# Nanobody replacements against a reverse transcriptase zinc-binding domain-containing protein

The target is a reverse transcriptase zinc-binding domain-containing protein from Paniceae.

Target sequence: MLLFSSAGFYRWTAASQPADPFAAHIWANVAIPCCKQHFLWLVHRHRLPSAALLRHRNIIDSPSCTFCGAHEDQDHLLLRCNRARRIWRLLGWPSVPYLSSFRELWTLPELPDGTVPSARSAILTAILWHIWKGRNELVSNGVHVPPRTTFTAIATDLELWKHRTKDESARTSLVLWSLHFRNIVI

Starting nanobody, numbered sequentially along the chain: QVQLQESGGGLVQAGGSLRLSCAASGSVDSIKSSGWYRQAPGKEREFVAAIARRGNTGYRDSVKGRFTISRDNAKNTVYLQMNSLKPEDTAVYYCAAYETPFSRDPDYWGQGTQVTVSS

Predicted complex (target, then binder):
Amino acid sequence: MLLFSSAGFYRWTAASQPADPFAAHIWANVAIPCCKQHFLWLVHRHRLPSAALLRHRNIIDSPSCTFCGAHEDQDHLLLRCNRARRIWRLLGWPSVPYLSSFRELWTLPELPDGTVPSARSAILTAILWHIWKGRNELVSNGVHVPPRTTFTAIATDLELWKHRTKDESARTSLVLWSLHFRNIVI
Amino acid sequence: QVQLQESGGGLVQAGGSLRLSCAASGSVDSIKSSGWYRQAPGKEREFVAAIARRGNTGYRDSVKGRFTISRDNAKNTVYLQMNSLKPEDTAVYYCAAYETPFSRDPDYWGQGTQVTVSS
Repeated sequence: MLLFSSAGFYRWTAASQPADPFAAHIWANVAIPCCKQHFLWLVHRHRLPSAALLRHRNIIDSPSCTFCGAHEDQDHLLLRCNRARRIWRLLGWPSVPYLSSFRELWTLPELPDGTVPSARSAILTAILWHIWKGRNELVSNGVHVPPRTTFTAIATDLELWKHRTKDESARTSLVLWSLHFRNIVI
Repeated sequence: QVQLQESGGGLVQAGGSLRLSCAASGSVDSIKSSGWYRQAPGKEREFVAAIARRGNTGYRDSVKGRFTISRDNAKNTVYLQMNSLKPEDTAVYYCAAYETPFSRDPDYWGQGTQVTVSS
């Protein structure tokens, strides 16, 4: 993504910002590669280029979701669209589409092991990233990415990301969750 | 409830091999994943390897390439083949099983089997 310049990214994170503790947690999490940290920061700021955002900026003619036709703001594409809803249901979290915002993902006790915050955030980021990529495959290429492909891609990312941290508890969580994603029954 | 019983530990010289077994009994159909942990004296219990229901495996980096986890579904038994053993592999090895999507701790533990690697 063109948003990821290592120099620009680093300068921004080092700037003195008003208190934004979620942004600080994003940048501190070394288990998440910097381009995915930037993705999560865009999600945090409601700046993911949904159809509604692009329509507001007069870049496209319609704010409608390519999959279902509903108004596509960021929470629709990540949580509420039937395409995203299927992924969350298959993960065993059917309540996710009913959250008031994506931030509540970090507060649900039944989502990834909450006692290792860096691994929890890495796992949630990988899920959100691959929901976003699957939406983009549909928008750009008309391709419906199967859920198995999405879960395999998430698992592959977690297997790579574990090497970025020396925290053994985080590494263990990433290994175990990658195995979980590879073994979801469709 | 599930019961796990390890076997196959022992004393072996560095460079040698051992094969650990973990037989599961009880409500074994509820198990989503099985694995091995180990605890050396004075250290915290640490993850070694895991195998999921569909056969995918994961390893601690320090054992990858030397240890192989496998499963015989007909026997409800999980194995850990340990090759090229080093003195730092000395520990009590515990079989573990998960019913729930991976929480911090496994749902079931075995009693442990001692592995000692002499130099």

All structures and effects here come from comparing computed predictions, not from measurements.

## G55T

The G55T mutant is predicted to associate with the target less readily than the starting design. Gly55 in CDR2 only grazes the target's Asn183. Threonine may fit poorly into a loop shaped around glycine, but the mutant has no reliable modelled pose, so contacts cannot settle the cause.

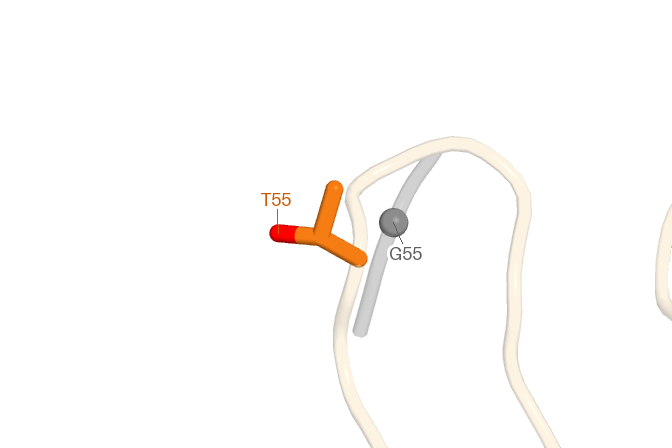
Close-up of G55T, with the old residue in gray and the new in orange; target residues, otherwise blue, are too distant to appear. Each close-up shows one of several predicted models, with close polar atoms joined by dashes; only those that persist from model to model count as bonds in the text.

## R104G

Incorporating R104G is expected to leave affinity about the same. Arg104 in CDR3 rests against the target's Thr115, whereas glycine makes only a glancing contact with target Leu176. The long side chain apparently contributes little, and the starting design remains the current lead.

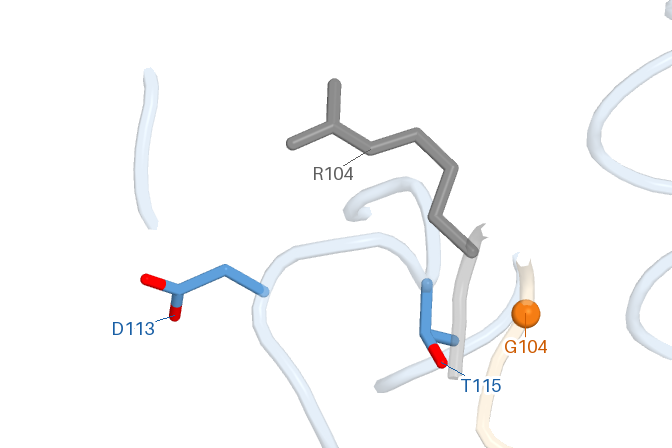
R104G beside target residues Asp113 and Thr115.

## A52W

With A52W present, predicted binding is greatly diminished. Ala52 in CDR2 sits against Asn183 on a target helix, and the tryptophan mutant cannot be placed with confidence. A bulky indole may simply need more room than this spot offers.

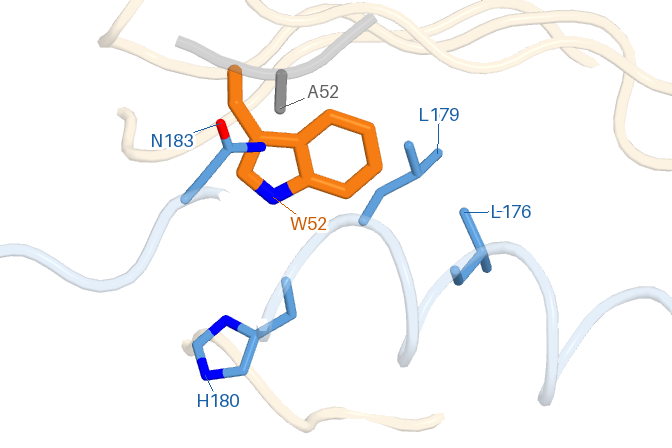
A52W with target residues Leu176, Leu179, His180 and Asn183.

## F102I

After F102I, the modelled binder holds on about as tightly as the current lead does. Phe102 in CDR3 contacts the target's Trp177 and His180, and isoleucine keeps only Trp177. A nonaromatic hydrophobic side chain seems sufficient, but the replacement is not kept.

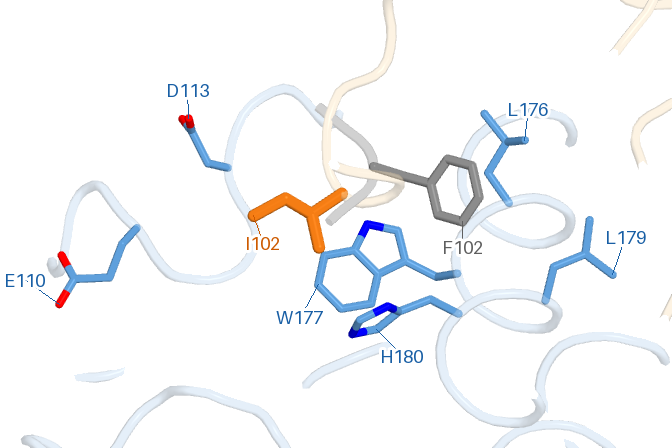
F102I among target residues including Leu176, Trp177 and His180.

## S33I

For S33I, the prediction is much improved binding. Ser33 in CDR1 has no stable partner on the target, while isoleucine reaches Leu176 on the target helix. Elsewhere, binder Phe102 gains a backbone-to-backbone hydrogen bond with target Asp113, and binder Arg54 loses its bond to the backbone of target Arg182.

The likely benefit is that a hydrophobic side chain now covers a leucine that the small, polar serine could not. This mutant becomes the current lead.

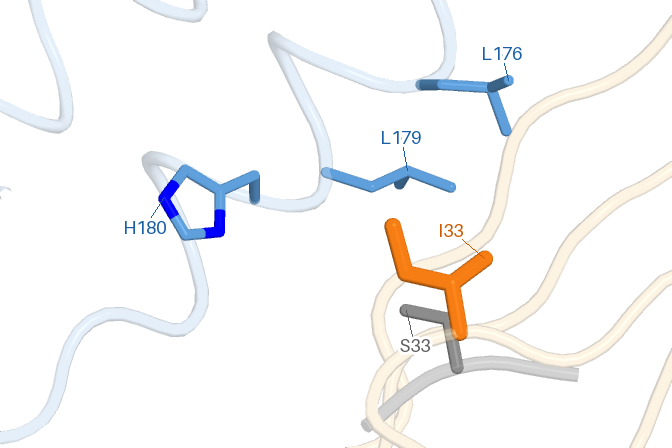
S33I facing target residues Leu176, Leu179 and His180.

## F102Y

With F102Y installed, the nanobody is predicted to be an equivalent binder. In the current lead, Phe102 lies against the target's Trp93 and Trp177 and bonds to its Asp113 backbone. Tyrosine keeps Trp177 and picks up target Pro112, while the backbone bonds from binder positions 102 and 104 to Asp113 disappear. The changes may offset one another, and phenylalanine stays.

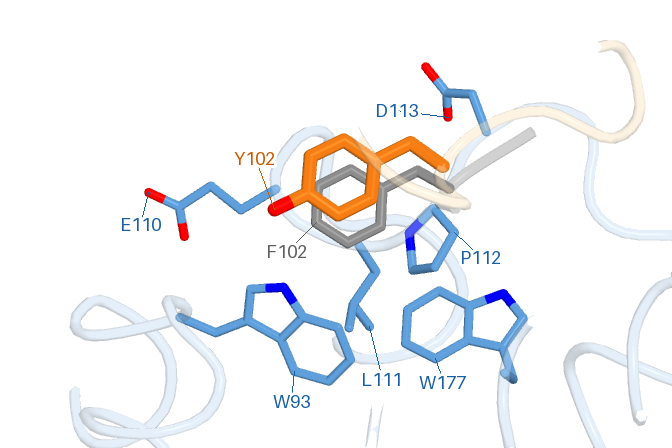
F102Y with target residues including Trp93, Pro112, Asp113 and Trp177.

## G58R

The G58R mutant is computed to associate far less readily than the current lead. Gly58 in CDR2 just brushes the target's Val175 and Leu179. Arginine contacts both, forms a salt bridge with target Glu159 and hydrogen-bonds to target Ser178, but it also brings its positive charge close to target Arg182.

Meanwhile, binder Asn56 loses its contact with Arg182, and both CDR3 backbone bonds to target Asp113 are lost. Charge repulsion and a shifted fit probably outweigh the new interactions, so a residue can gain contacts while the interface as a whole suffers.

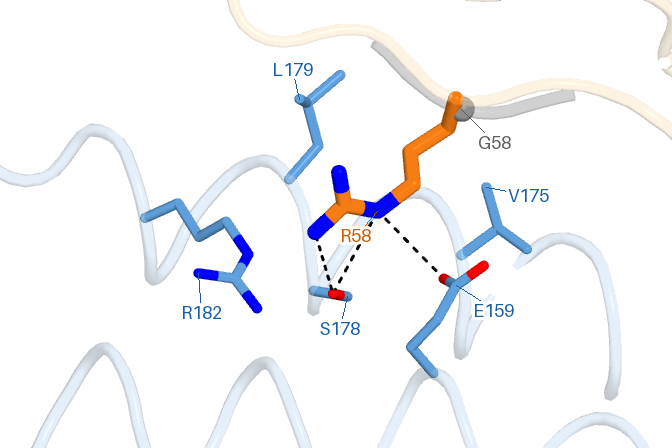
G58R with target residues Glu159, Val175, Ser178, Leu179 and Arg182.

## I33M

Incorporating I33M is predicted to reduce affinity. Methionine meets the target's Leu179 instead of Leu176, and binder Phe102 loses its backbone bond to target Asp113. Hydrophobicity alone seems insufficient, since the longer, more flexible chain settles in a different place.

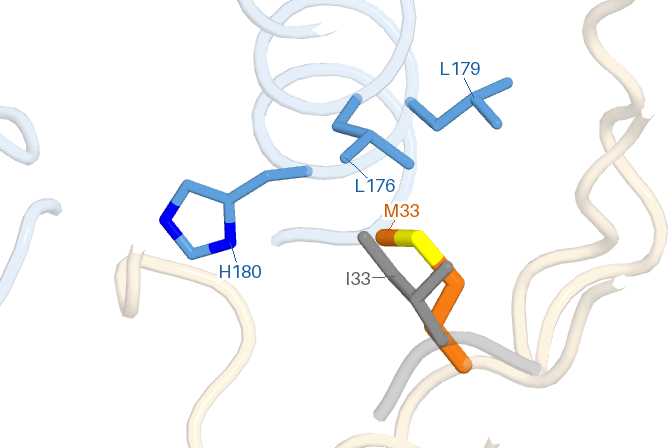
I33M near target residues Leu176, Leu179 and His180.

## I33V

In the presence of I33V, modelled binding falls sharply. Valine is branched like isoleucine but one carbon shorter, and it scarcely reaches the target's Leu176. Both CDR3 backbone bonds to target Asp113 go, although binder Asp61 gains a hydrogen bond to target His163. The size of the drop suggests that isoleucine's extra reach matters.

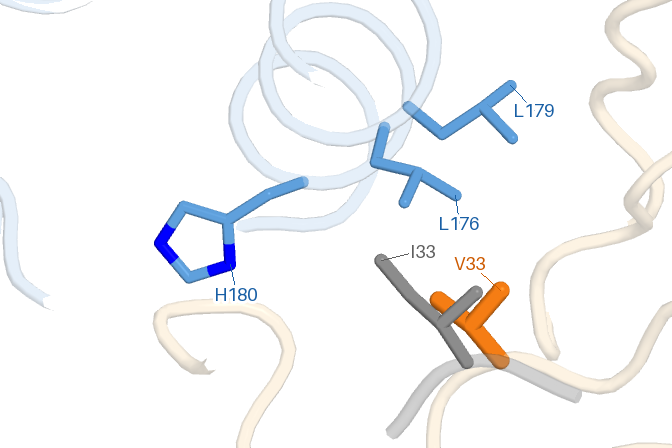
I33V beside target residues Leu176, Leu179 and His180.

## A52N

After A52N, the binder is predicted to hold the target more tightly than the current lead does. Asparagine retains alanine's contact with target Asn183 and adds a hydrogen bond to the backbone of target Leu179. Nearby, binder Arg54 regains its bond to the target's Arg182 backbone and gives up its own backbone bond to Asn183.

A compact amide can plausibly find a polar partner in a space too tight for tryptophan. The current lead now carries both S33I and A52N.

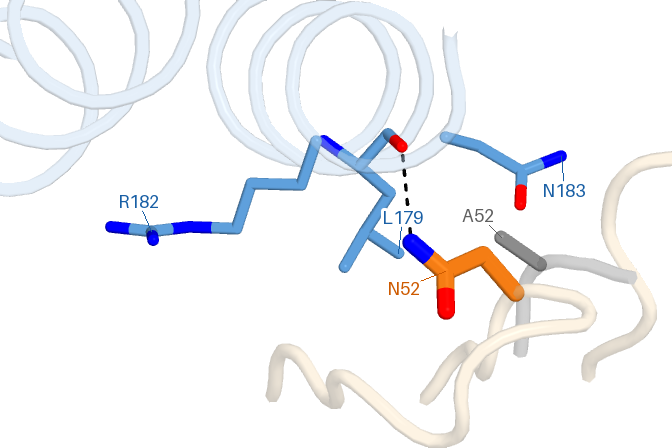
A52N with target residues Leu179, Arg182 and Asn183.

## R104T

For R104T, computed binding is essentially unchanged. In the current lead, Arg104 hydrogen-bonds to the target's Ser169, while threonine sits against target Ser173. Trading one modest contact for another seems to cost nothing, and arginine stays.

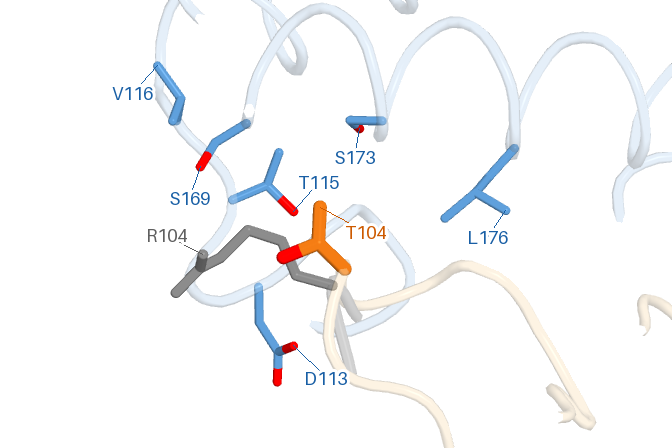
R104T among target residues including Asp113, Ser169 and Ser173.

## I33N

With I33N installed, the nanobody is expected to be a far inferior binder. Ile33 in the current lead spans the target's Leu176, Leu179 and His180, whereas asparagine only skims the two leucines. New hydrogen bonds from binder Asp61 to target His163 and from binder Arg104 to target Gly114 do not compensate. Asparagine is not much smaller than isoleucine, so its polarity is a likely problem on this greasy patch.

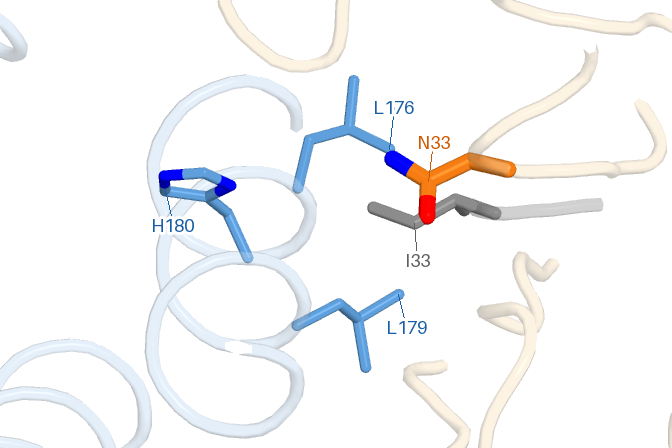
I33N facing target residues Leu176, Leu179 and His180.

## R54Y

The R54Y mutant is predicted to associate about as readily as the current lead. Arg54 in CDR2 bonds to the target's Arg182 backbone and contacts Asn183, but lies near the positive target Arg148. Tyrosine touches Arg182 and Asn183 only lightly, and binder Lys32 gains a backbone hydrogen bond to Asn183. Relief from repulsion may balance the lost contacts. The replacement is not carried forward.

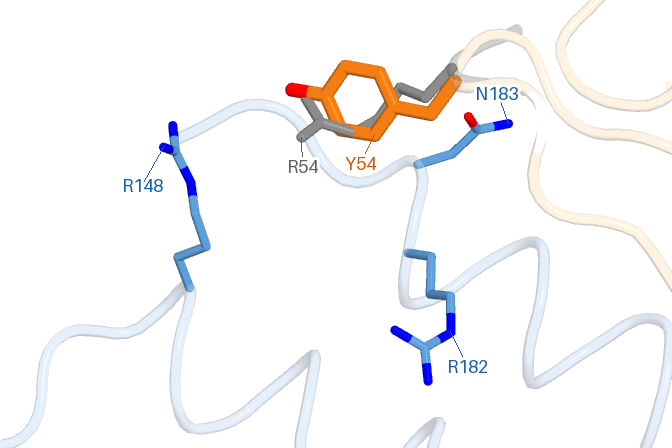
R54Y with target residues Arg148, Arg182 and Asn183.

## R54S

Incorporating R54S is not expected to alter affinity appreciably. Serine gives up arginine's contacts and its charge near target Arg148, and hydrogen-bonds to target Asn183 instead. Such different side chains performing alike suggests a permissive position, and the current lead keeps arginine.

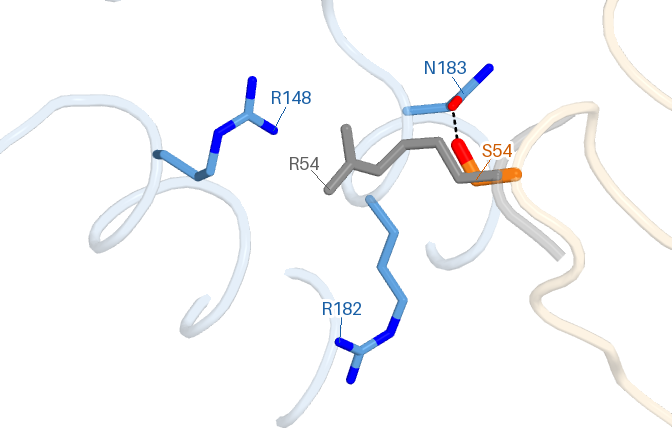
R54S beside target residues Arg148, Arg182 and Asn183.

## R104N

With R104N present, predicted binding appears unaffected. In place of arginine's bond to target Ser169, asparagine hydrogen-bonds to the target backbone at Ser169 and Ser173 and nestles against Thr172 and Ser173. These polar contacts may do little more than replace bonds to water, and the replacement is not kept.

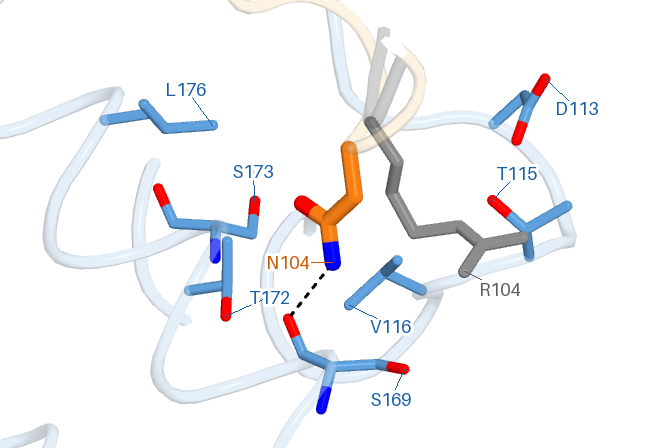
R104N among target residues including Ser169, Thr172 and Ser173.

## I33F

After I33F, the modelled binder holds on more loosely than the current lead does. Phenylalanine keeps the target's Leu179 and His180 but loses Leu176. As with methionine, a hydrophobic side chain that misses Leu176 falls short, which points to that leucine as the important partner.

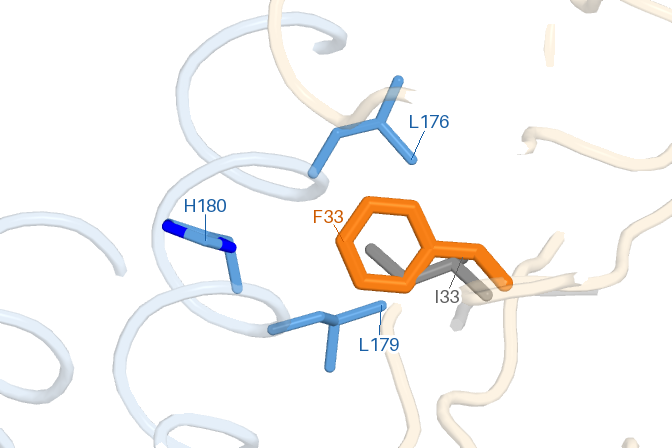
I33F near target residues Leu176, Leu179 and His180.

## F102I alongside S33I and A52N

For F102I in this background, the prediction is again unchanged binding. Isoleucine keeps the target's Trp177 and adds His180, but lacks the backbone bond to target Asp113. That bond therefore looks dispensable, and its loss alone is unlikely to explain the earlier drops. Phenylalanine stays.

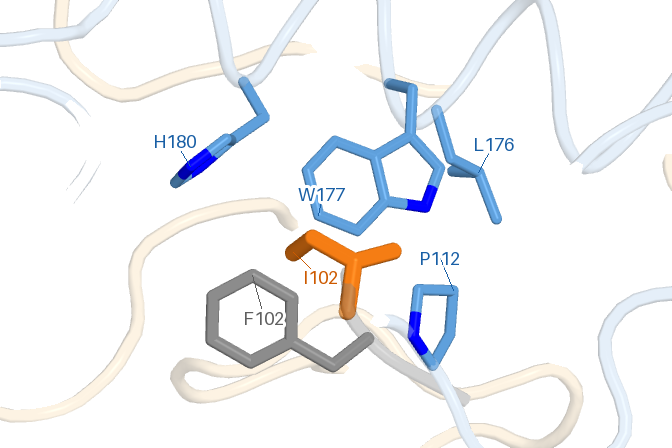
F102I with target residues Pro112, Leu176, Trp177 and His180.

## S33I with A52N

The best design overall carries S33I and A52N. Its predicted binding is far better than that of the starting design, and its interface is modelled with confidence.

Final sequence: QVQLQESGGGLVQAGGSLRLSCAASGSVDSIKISGWYRQAPGKEREFVAAINRRGNTGYRDSVKGRFTISRDNAKNTVYLQMNSLKPEDTAVYYCAAYETPFSRDPDYWGQGTQVTVSS

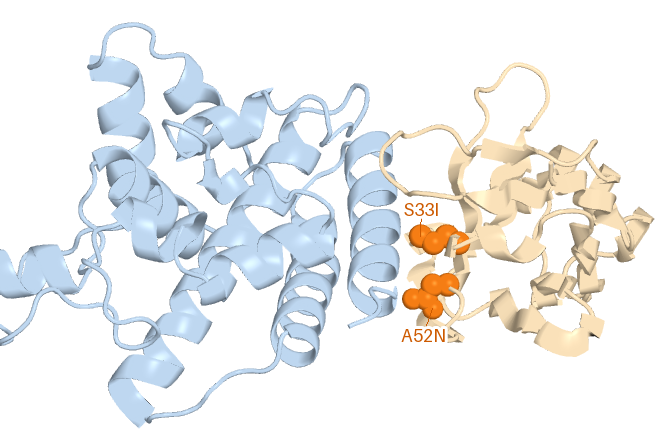
The whole final complex, with the target in pale blue, the binder in pale orange and the side chains of Ile33 and Asn52 as orange spheres.

## What this target wants from a binder

The predictions favor a close fit along the target helix that carries Leu176, Leu179, His180 and Asn183. Binder position 33 does best with isoleucine, apparently because it is hydrophobic and shaped to cover Leu176. Position 52 favors a compact hydrogen-bonding side chain, with asparagine reaching the target's Leu179 backbone.

Other binder residues support the modelled interface, though they are never varied. Phe47 meets target Thr172 and Val175, Tyr98 meets target Leu176, and Pro101 meets target Trp177 and His180. Binder Arg60 forms a salt bridge with target Glu168, as binder Asp61 does with target Lys162 and Arg171.

Binder position 102 accepts phenylalanine, tyrosine or isoleucine, all of which contact target Trp177, while positions 54 and 104 tolerate every replacement tried. The predictions disfavor shorter, polar, longer or aromatic substitutes for Ile33, tryptophan at 52, threonine in place of Gly55 and arginine in place of Gly58.